# Minibinder design against an Alteromonas Rsd/AlgQ family anti-sigma factor

The target was an Rsd/AlgQ family anti-sigma factor from Alteromonas.

Target sequence: MLSTTEHKTSRGYEVSVVLNNWLNERQQLWVDYCSIAGLTANKSSESSPLPSNRQLASFCELMMDYVSAGHFEIFDILASEDPNGEALRESLYPQLLKTTDQALEFNDAYGGVEEIINPAMFERAVARLGETLAVRFELEDRIIQHLAERFMPIEVDSLS

Starting binder sequence: MTRKEVLSYISGEQQALFEFLVESGNKKEYKKMARLLKRFGKRMGVPKEDVDRVLKEALEEIES

A model of the two together, with the target as the first chain:
């Protein structure tokens, strides 16, 4: 019987590298979000200081990187030569675009700020961003599931 | 490299969105997409000067 791995290795490997890098960025993005939101375990007993301008800039740069890779790399792969993937993207795209806009609005407000002028406004903006990221990750998980089913190496996910 | 050639690293649908933003003069949304295109172009190995040139020329079209 012919191995499906030989016919998938170049494209499936390329996709798995891209997907792995993207998911590593997501993990770091969430860690950085928790830091700027004051959600670290070591700070639960004291009020958290506001993040530094360096932390905000670093977080926003990572967020822009993550969003761009999703938008131009992952969603493109999703639709490429795959009518089911194209249909999935079309169904998710309005919500994905809305979360992109919300992420970019946060970046515009805080990505280059030297000092947080209104801490209460910042805290509300960070809380809203957390909700935005949760929605986005849920949409992205549907995409990840589809891509994993299409491109995953056979040796890891074969249960049959 | 032509604009079409430089932007070939994104899907045709994203290329159409790019052109729509330029043609409509939507400077705010264009600048958001342009920032994302720079970061993604770097990841895909497109020469920085080609991406920067295309994005600068398109912004000039919007501002003209």
């Amino acid at each position: 019987m012919l191995s499906t791995t030989e016919h998938k290795t170049s494209r499936g490997y390329e996709v798995s590298v891209v997907l792995n890098n993207w998911l590593n960025e997501r993990q770091q993005l969430w860690v950085d979000y928790c830091s700027i939101a004051g959600l670290t375990a070591n700070k639960s007993s004291e009020s958290s200081p506001l993040p530094s301008n360096r932390q905000l800039a670093s977080f926003c740069e990572l967020m822009m990187d993550y969003v761009s890779a999703g938008h131009f790399e992952i969603f493109d792969i999703l639709a490429s030569e795959d009518p089911n993937g194209e249909a999935l993207r079309e169904s998710l795209y309005p919500q994905l675009l809305k979360t992109t806009d919300q992420a970019l609005e946060f970046n515009d407000a805080y990505g280059g700020v030297e000092e947080i002028i209104n801490p209460a406004m910042f805290e509300r903006a960070v809380a809203r961003l957390g909700e935005t990221l949760a929605v986005r990750f849920e949409l992205e998980d549907r995409i990840i599931q589809h891509l994993a089913e299409r491109f995953m190496p056979i040796e890891v996910d074969s249960l049959s | 490299m032509t604009r079409k050639e430089v932007l070939s690293y994104i899907s045709g649908e994203q290329q159409a969105l790019f052109e729509f933003l330029v043609e409509s003069g939507n400077k705010k949304e264009y600048k958001k997409m342009a920032r994302l295109l720079k970061r993604f172009g770097k990841r895909m190995g497109v020469p920085k000067e080609d991406v920067d040139r295309v994005l600068k020329e398109a912004l000039e079209e919007i501002e003209s």

All structures and binding outcomes here were computed predictions, not measurements.

## Around target F72 and its charged neighbors

Round 1 changed the binder's Q to R at position 14 and R to Q at position 43. Q14, on helix 2, had rested against target F72 and hydrogen-bonded to Y93, while R43, on helix 3, had formed salt bridges with target E25 and E73. Weaker binding was computed for the pair. The variant could not be placed reliably. Removing a positive charge beside two acids was a plausible cost, but neither mutation was tested alone.

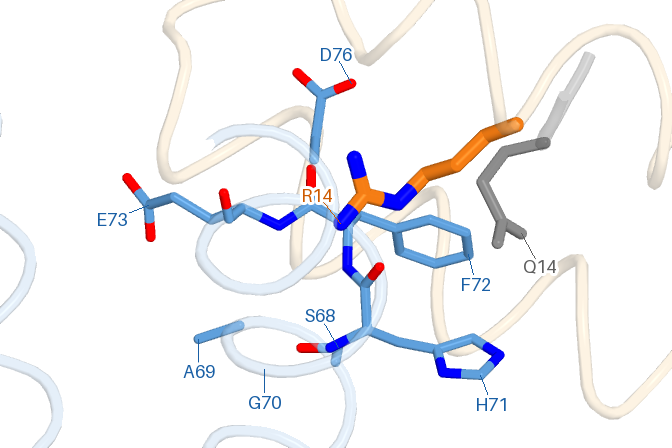
Q to R at position 14, overlaid on the earlier pose near target H71, F72 and D76, with the old side chain gray, the new one orange and target residues blue. Dashes in these pictures mark polar contacts in a single prediction; the text goes by what most predictions agree on, which may be fewer bonds.

Round 2 changed E to F at position 13, a helix 2 site that had formed a salt bridge with target R89. Against the current lead, still the starting design, it likely lost on predicted binding. No dependable pose emerged, though a phenyl ring would have had no charge to offer the arginine.

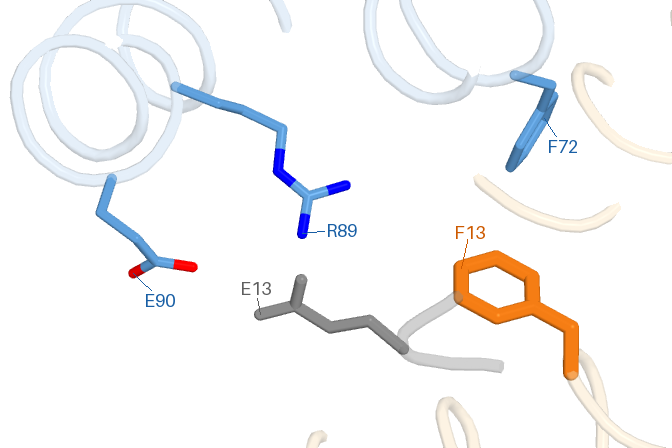
E to F at position 13, overlaid on the earlier pose near target F72, R89 and E90.

Round 3 combined I to F at position 10, in a loop, with L to F at position 37, on helix 3. Both original residues had packed against target F72. With these mutations, modelled binding weakened. The binder's placement was uncertain, and the larger rings may have crowded the space around that phenylalanine.

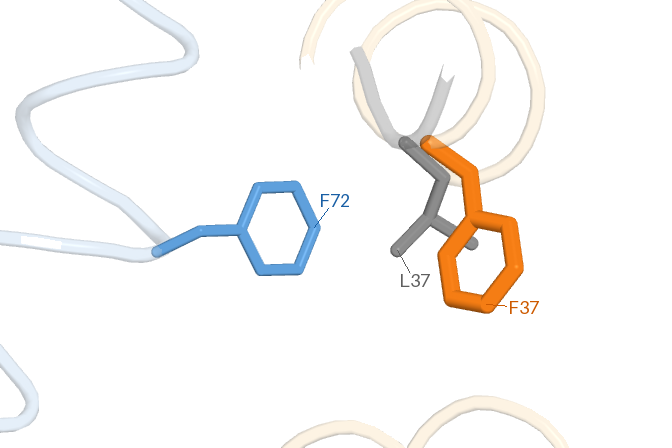
L to F at position 37, beside target F72.

Round 4 changed F to L at position 40, where the helix 3 ring had lain across target A69, F72 and E73. The predicted effect was a reduction in binding. The new contacts could not be read with confidence, but leucine probably covered this patch less fully than a broad, flat ring.

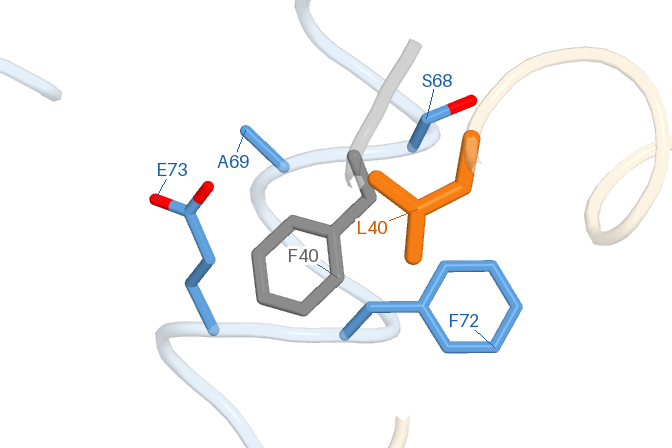
F to L at position 40, with target S68, A69, F72 and E73.

## Helix 3 and the target surface from E61 to D76

Round 5 paired S to T at position 11 with R to Q at position 39. The loop residue S11 had only grazed target D76, while R39, on helix 3, had leaned on target M64 and formed a salt bridge with D65. Per the model, binding moved neither up nor down, and the current lead stayed.

T11 hydrogen-bonded to target D76, and Q39 hydrogen-bonded to target E61 while touching M64 and D65. Binder K42 and R43 gained salt bridges to target E61 and D65, respectively. These added contacts did not explain the tie.

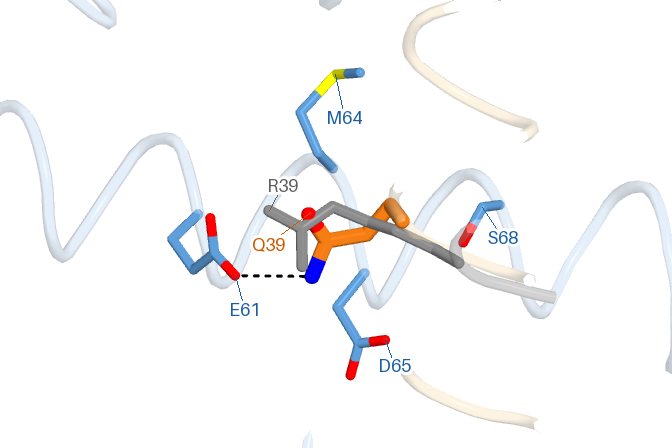
R to Q at position 39, with target E61, M64, D65 and S68.

Round 6 changed L to Y at position 36 and L to K at position 37. Both helix 3 leucines had touched target F72, and L36 had also reached target V67 and S68. The computation gave weaker binding. It yielded no trustworthy pose, so either the bulkier ring or the charge brought into a nonpolar contact could have been responsible.

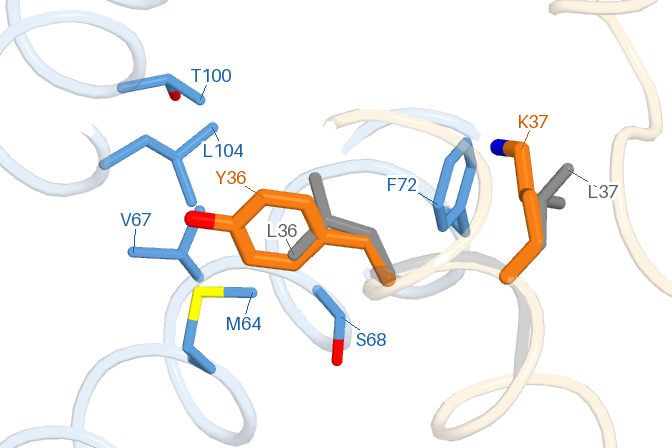
L to Y at position 36 and L to K at position 37, overlaid on the earlier pose near target V67, S68 and F72.

Round 7 changed only L to I at position 36, the residue nestled against target V67, S68 and F72. It was predicted to lose to the current lead on binding. The complex was too uncertain to assign contacts. Isoleucine matches leucine in size but branches closer to the backbone, which suggested that shape or helix preference mattered beyond hydrophobicity.

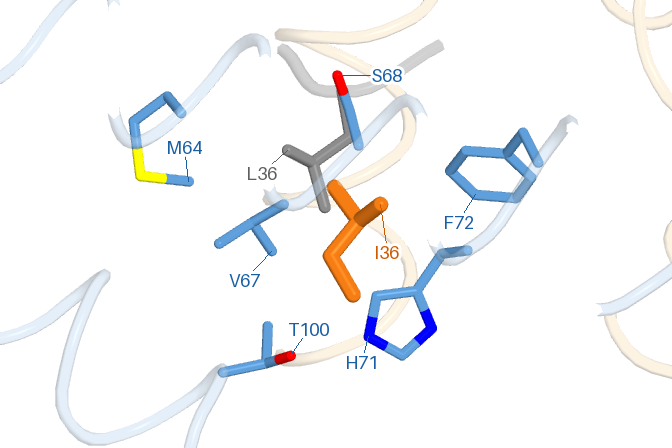
L to I at position 36, with target V67, S68, F72 and T100.

Round 8 combined L to M at position 37 with R to K at position 43. L37 had contacted target F72, and R43 had paired with target E25 and E73. With both mutations, expected binding held about steady, and neither was kept. M37 and K43 retained those same partners, so preserving nonpolar character at one site and positive charge at the other appeared sufficient.

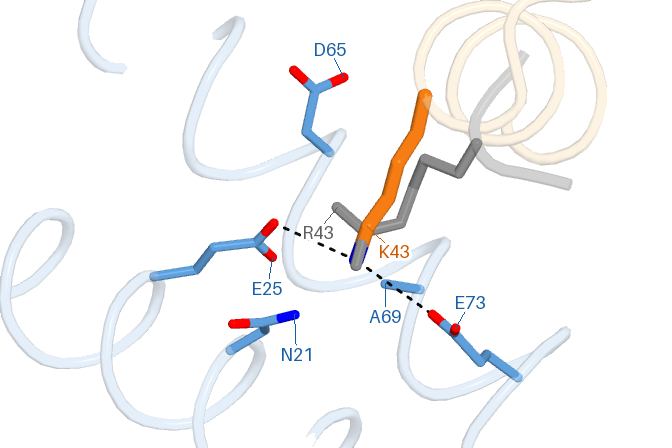
R to K at position 43, with target E25, D65 and E73.

Round 9 changed E to M at position 29 and F to A at position 40, both on helix 3. E29 had made no lasting contact with the target, whereas F40 had covered target A69, F72 and E73. The modelled effect was reduced binding. No clear binding arrangement was found. Loss of the ring was the likelier cause, given round 4, although the two mutations were not separated.

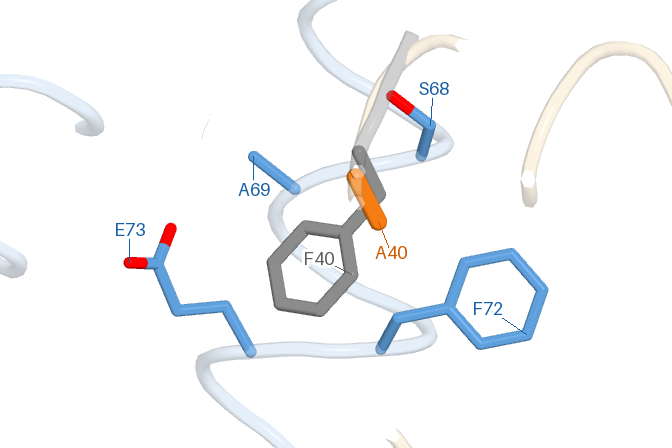
F to A at position 40, overlaid on the earlier pose near target S68, A69, F72 and E73.

Round 10 changed R to Q at position 39 alone, replacing the arginine that had touched target M64 and paired with D65. Per the model, binding moved sharply upward, and this variant became the current lead.

Q39 hydrogen-bonded to target E61 and fitted against M64, D65 and S68. Binder K42 gained a salt bridge to target E61, binder R43 gained one to target D65, and binder R35 hydrogen-bonded to the backbone of target L104. The shorter, neutral amide probably fitted this acidic patch better, while its neighbors supplied the positive charge. The comparison also implied that T11 had cancelled the benefit in round 5.

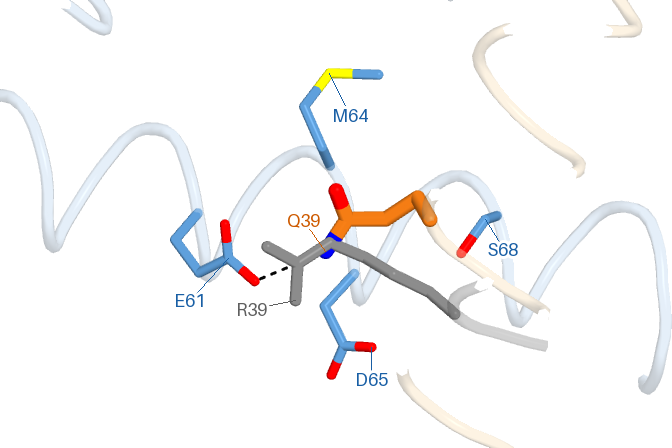
R to Q at position 39, shown among target E61, M64, D65 and S68.

Round 11 changed R to Y at position 43. In the current lead, R43 had bridged to target E25, D65 and E73 and rested against D65 and A69. Far weaker binding was computed. The model could not settle on a pose. Since lysine had been tolerated here, the likely problem was losing positive charge within a cluster of acids.

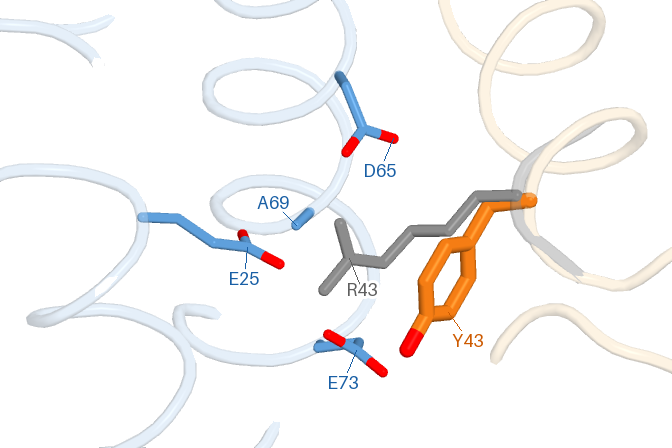
R to Y at position 43, overlaid on the earlier pose near target E25, D65, A69 and E73.

## The target's H71, F72 and L104 region

Round 12 combined M to F at position 33 with F to Y at position 40, both on helix 3. M33 had only brushed target F72, while F40 had spanned target S68, A69, F72 and E73. Against the current lead, the pair likely won on predicted binding, and both mutations were carried forward.

F33 packed against target H71 and F72. Y40 kept the old ring's contacts and added a hydrogen bond to target E73, although binder R35 lost its backbone bond to target L104. Fuller aromatic packing, the new hydroxyl or both could have supplied the gain.

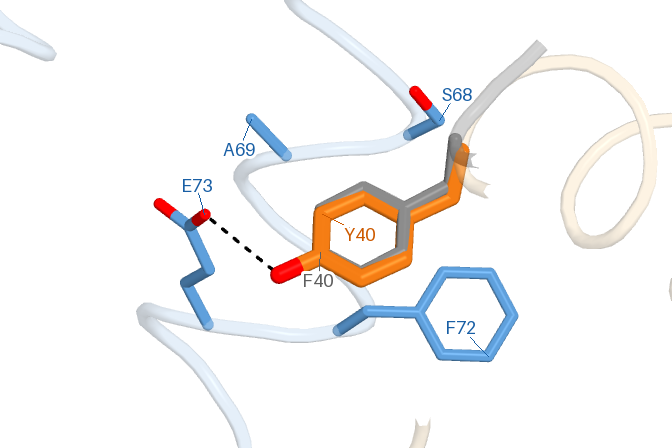
F to Y at position 40, with target S68, A69, F72 and E73.

Round 13 changed Q to N at position 14 and R to M at position 35. Q14 had by then hydrogen-bonded to target H71 and D76 and touched F72 and D76. R35, on helix 3, had lain against target L104 and paired with D108. With these mutations, modelled binding improved, and the variant became the current lead.

N14 kept both hydrogen bonds and the contact with target F72. M35 gave up the salt bridge but stayed on target L104, where binder K32 joined it. A shorter amide may have cost less to hold in place, and methionine may have suited the nonpolar leucine, but their shares were unknown.

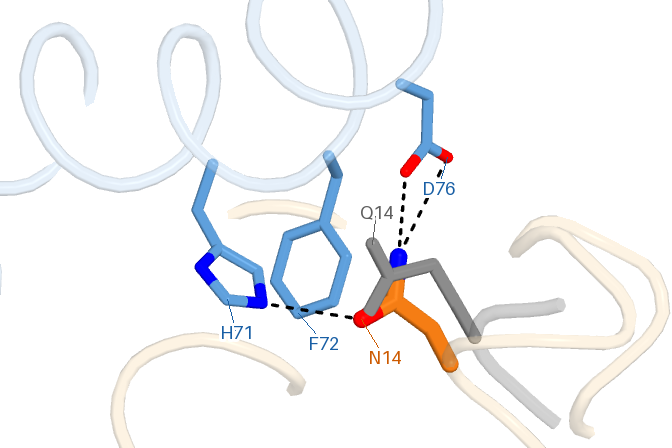
Q to N at position 14, with target H71, F72 and D76.

Round 14 changed L to I at position 37, whose side chain had sat against target F72. The predicted effect on binding was neutral, so leucine stayed. I37 made the same contact, suggesting that this site was less particular about branching than position 36.

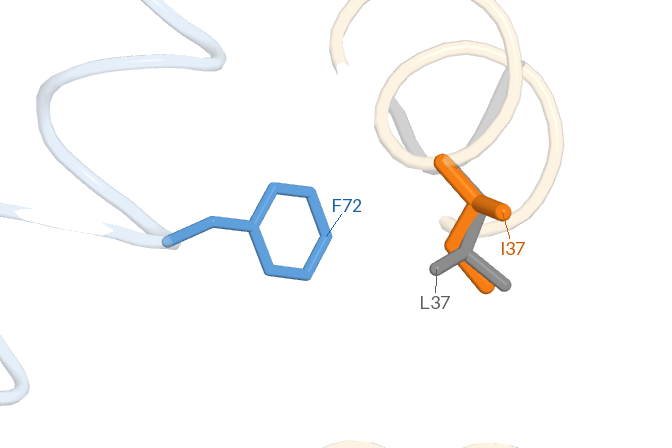
L to I at position 37, beside target F72.

## The polar edges at target E61 and R89

Round 15 paired S to A at position 24 with Q to R at position 39. S24, on helix 2, had no consistent target partner, while Q39 had hydrogen-bonded to target E61 and touched M64, D65 and S68. Per the model, binding moved steeply downward.

A24 likewise made no stable contact. R39 lay against target E61 and M64 and paired with D65, but the hydrogen bond was gone, and binder R43 lost its own bridge to target D65. Together with round 10, this pointed to the arginine as the probable cause.

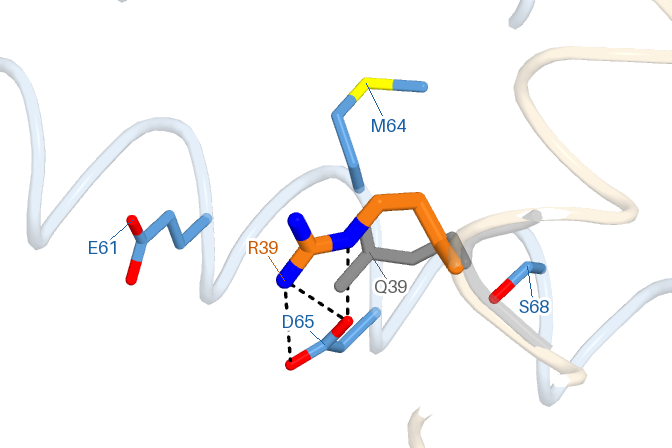
Q to R at position 39, with target E61, M64, D65 and S68.

Round 16 changed Q to R at position 39 and Y to F at position 40, replacing the hydrogen-bond partners of target E61 and E73. Much weaker binding was computed. R39 touched target M64 and paired with D65, and F40 kept the ring's packing, but both hydrogen bonds vanished. Binder N14 and F33 also lost their contacts with target H71, and binder L36 with target T100, hinting at a wider shift in the interface.

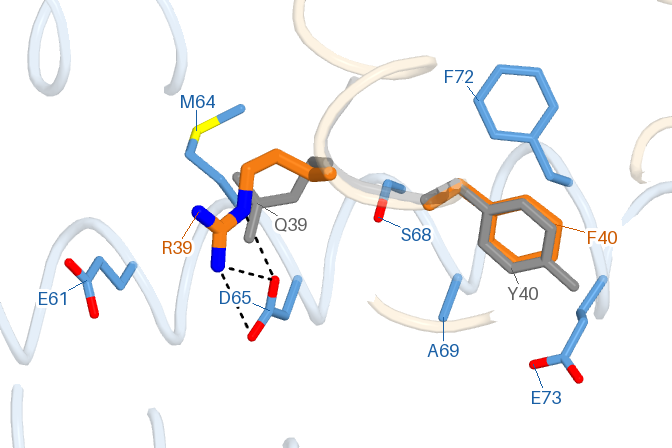
Q to R at position 39 and Y to F at position 40, with target E61, M64, D65, F72 and E73.

Round 17 combined I to L at position 10 with E to F at position 13. I10 had contacted target F72, and E13 had paired with target R89 despite lying near the like-charged D76. The variant was predicted to lose to the current lead by a wide margin.

L10 still touched target F72, while F13 rested on target R89 without a salt bridge. Target H71 gained a contact with binder L36 but lost those with binder N14 and F33. The missing charge pair fitted round 2, though L10 may also have contributed.

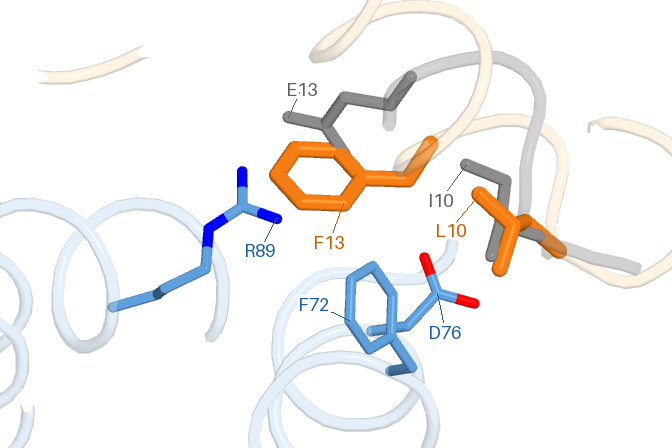
I to L at position 10 and E to F at position 13, with target F72, D76 and R89.

Round 18 changed Q to N at position 39, shortening the amide that had bonded to target E61 and touched M64, D65 and S68. With it, expected binding weakened. N39 contacted only target M64, apparently too short to reach the other partners.

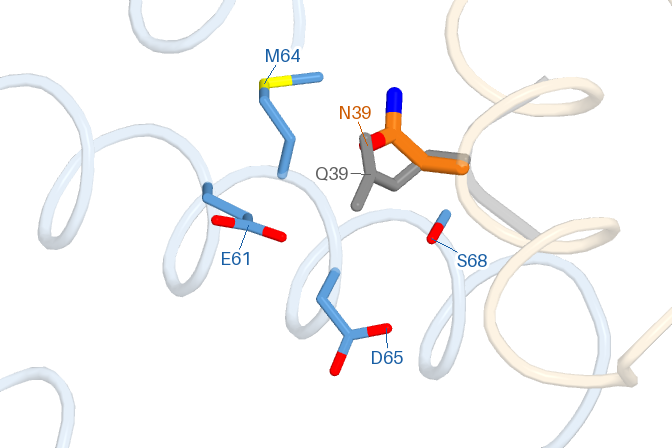
Q to N at position 39, with target E61, M64, D65 and S68.

## The whole interface

The best design came from round 13 and was predicted to bind far better than the start, with a confidently modelled interface. It carried the new residues N14, F33, M35, Q39 and Y40.

Final binder sequence: MTRKEVLSYISGENQALFEFLVESGNKKEYKKFAMLLKQYGKRMGVPKEDVDRVLKEALEEIES

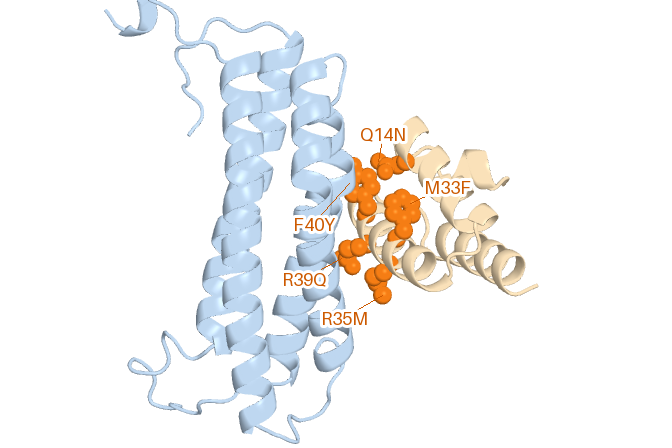
The final complex, with the target pale blue, the binder pale orange and side chains that differ from the start as orange spheres.

The predictions favored surrounding target F72 with binder I10, F33, L36, L37 and an aromatic ring at position 40. Position 36 did best with leucine, whereas position 37 also accepted isoleucine or, in a paired mutation, methionine. F33 with Y40, and N14 with M35, were favored as pairs.

Around that core, the predictions most clearly favored glutamine at binder position 39, long enough to hydrogen-bond to target E61. They also favored a positive residue at position 43 facing target E25, D65 and E73, and glutamate at position 13 facing target R89. They argued against arginine or asparagine at 39, smaller nonaromatic residues at 40, neutral replacements at 13 or 43, and threonine at 11 alongside Q39.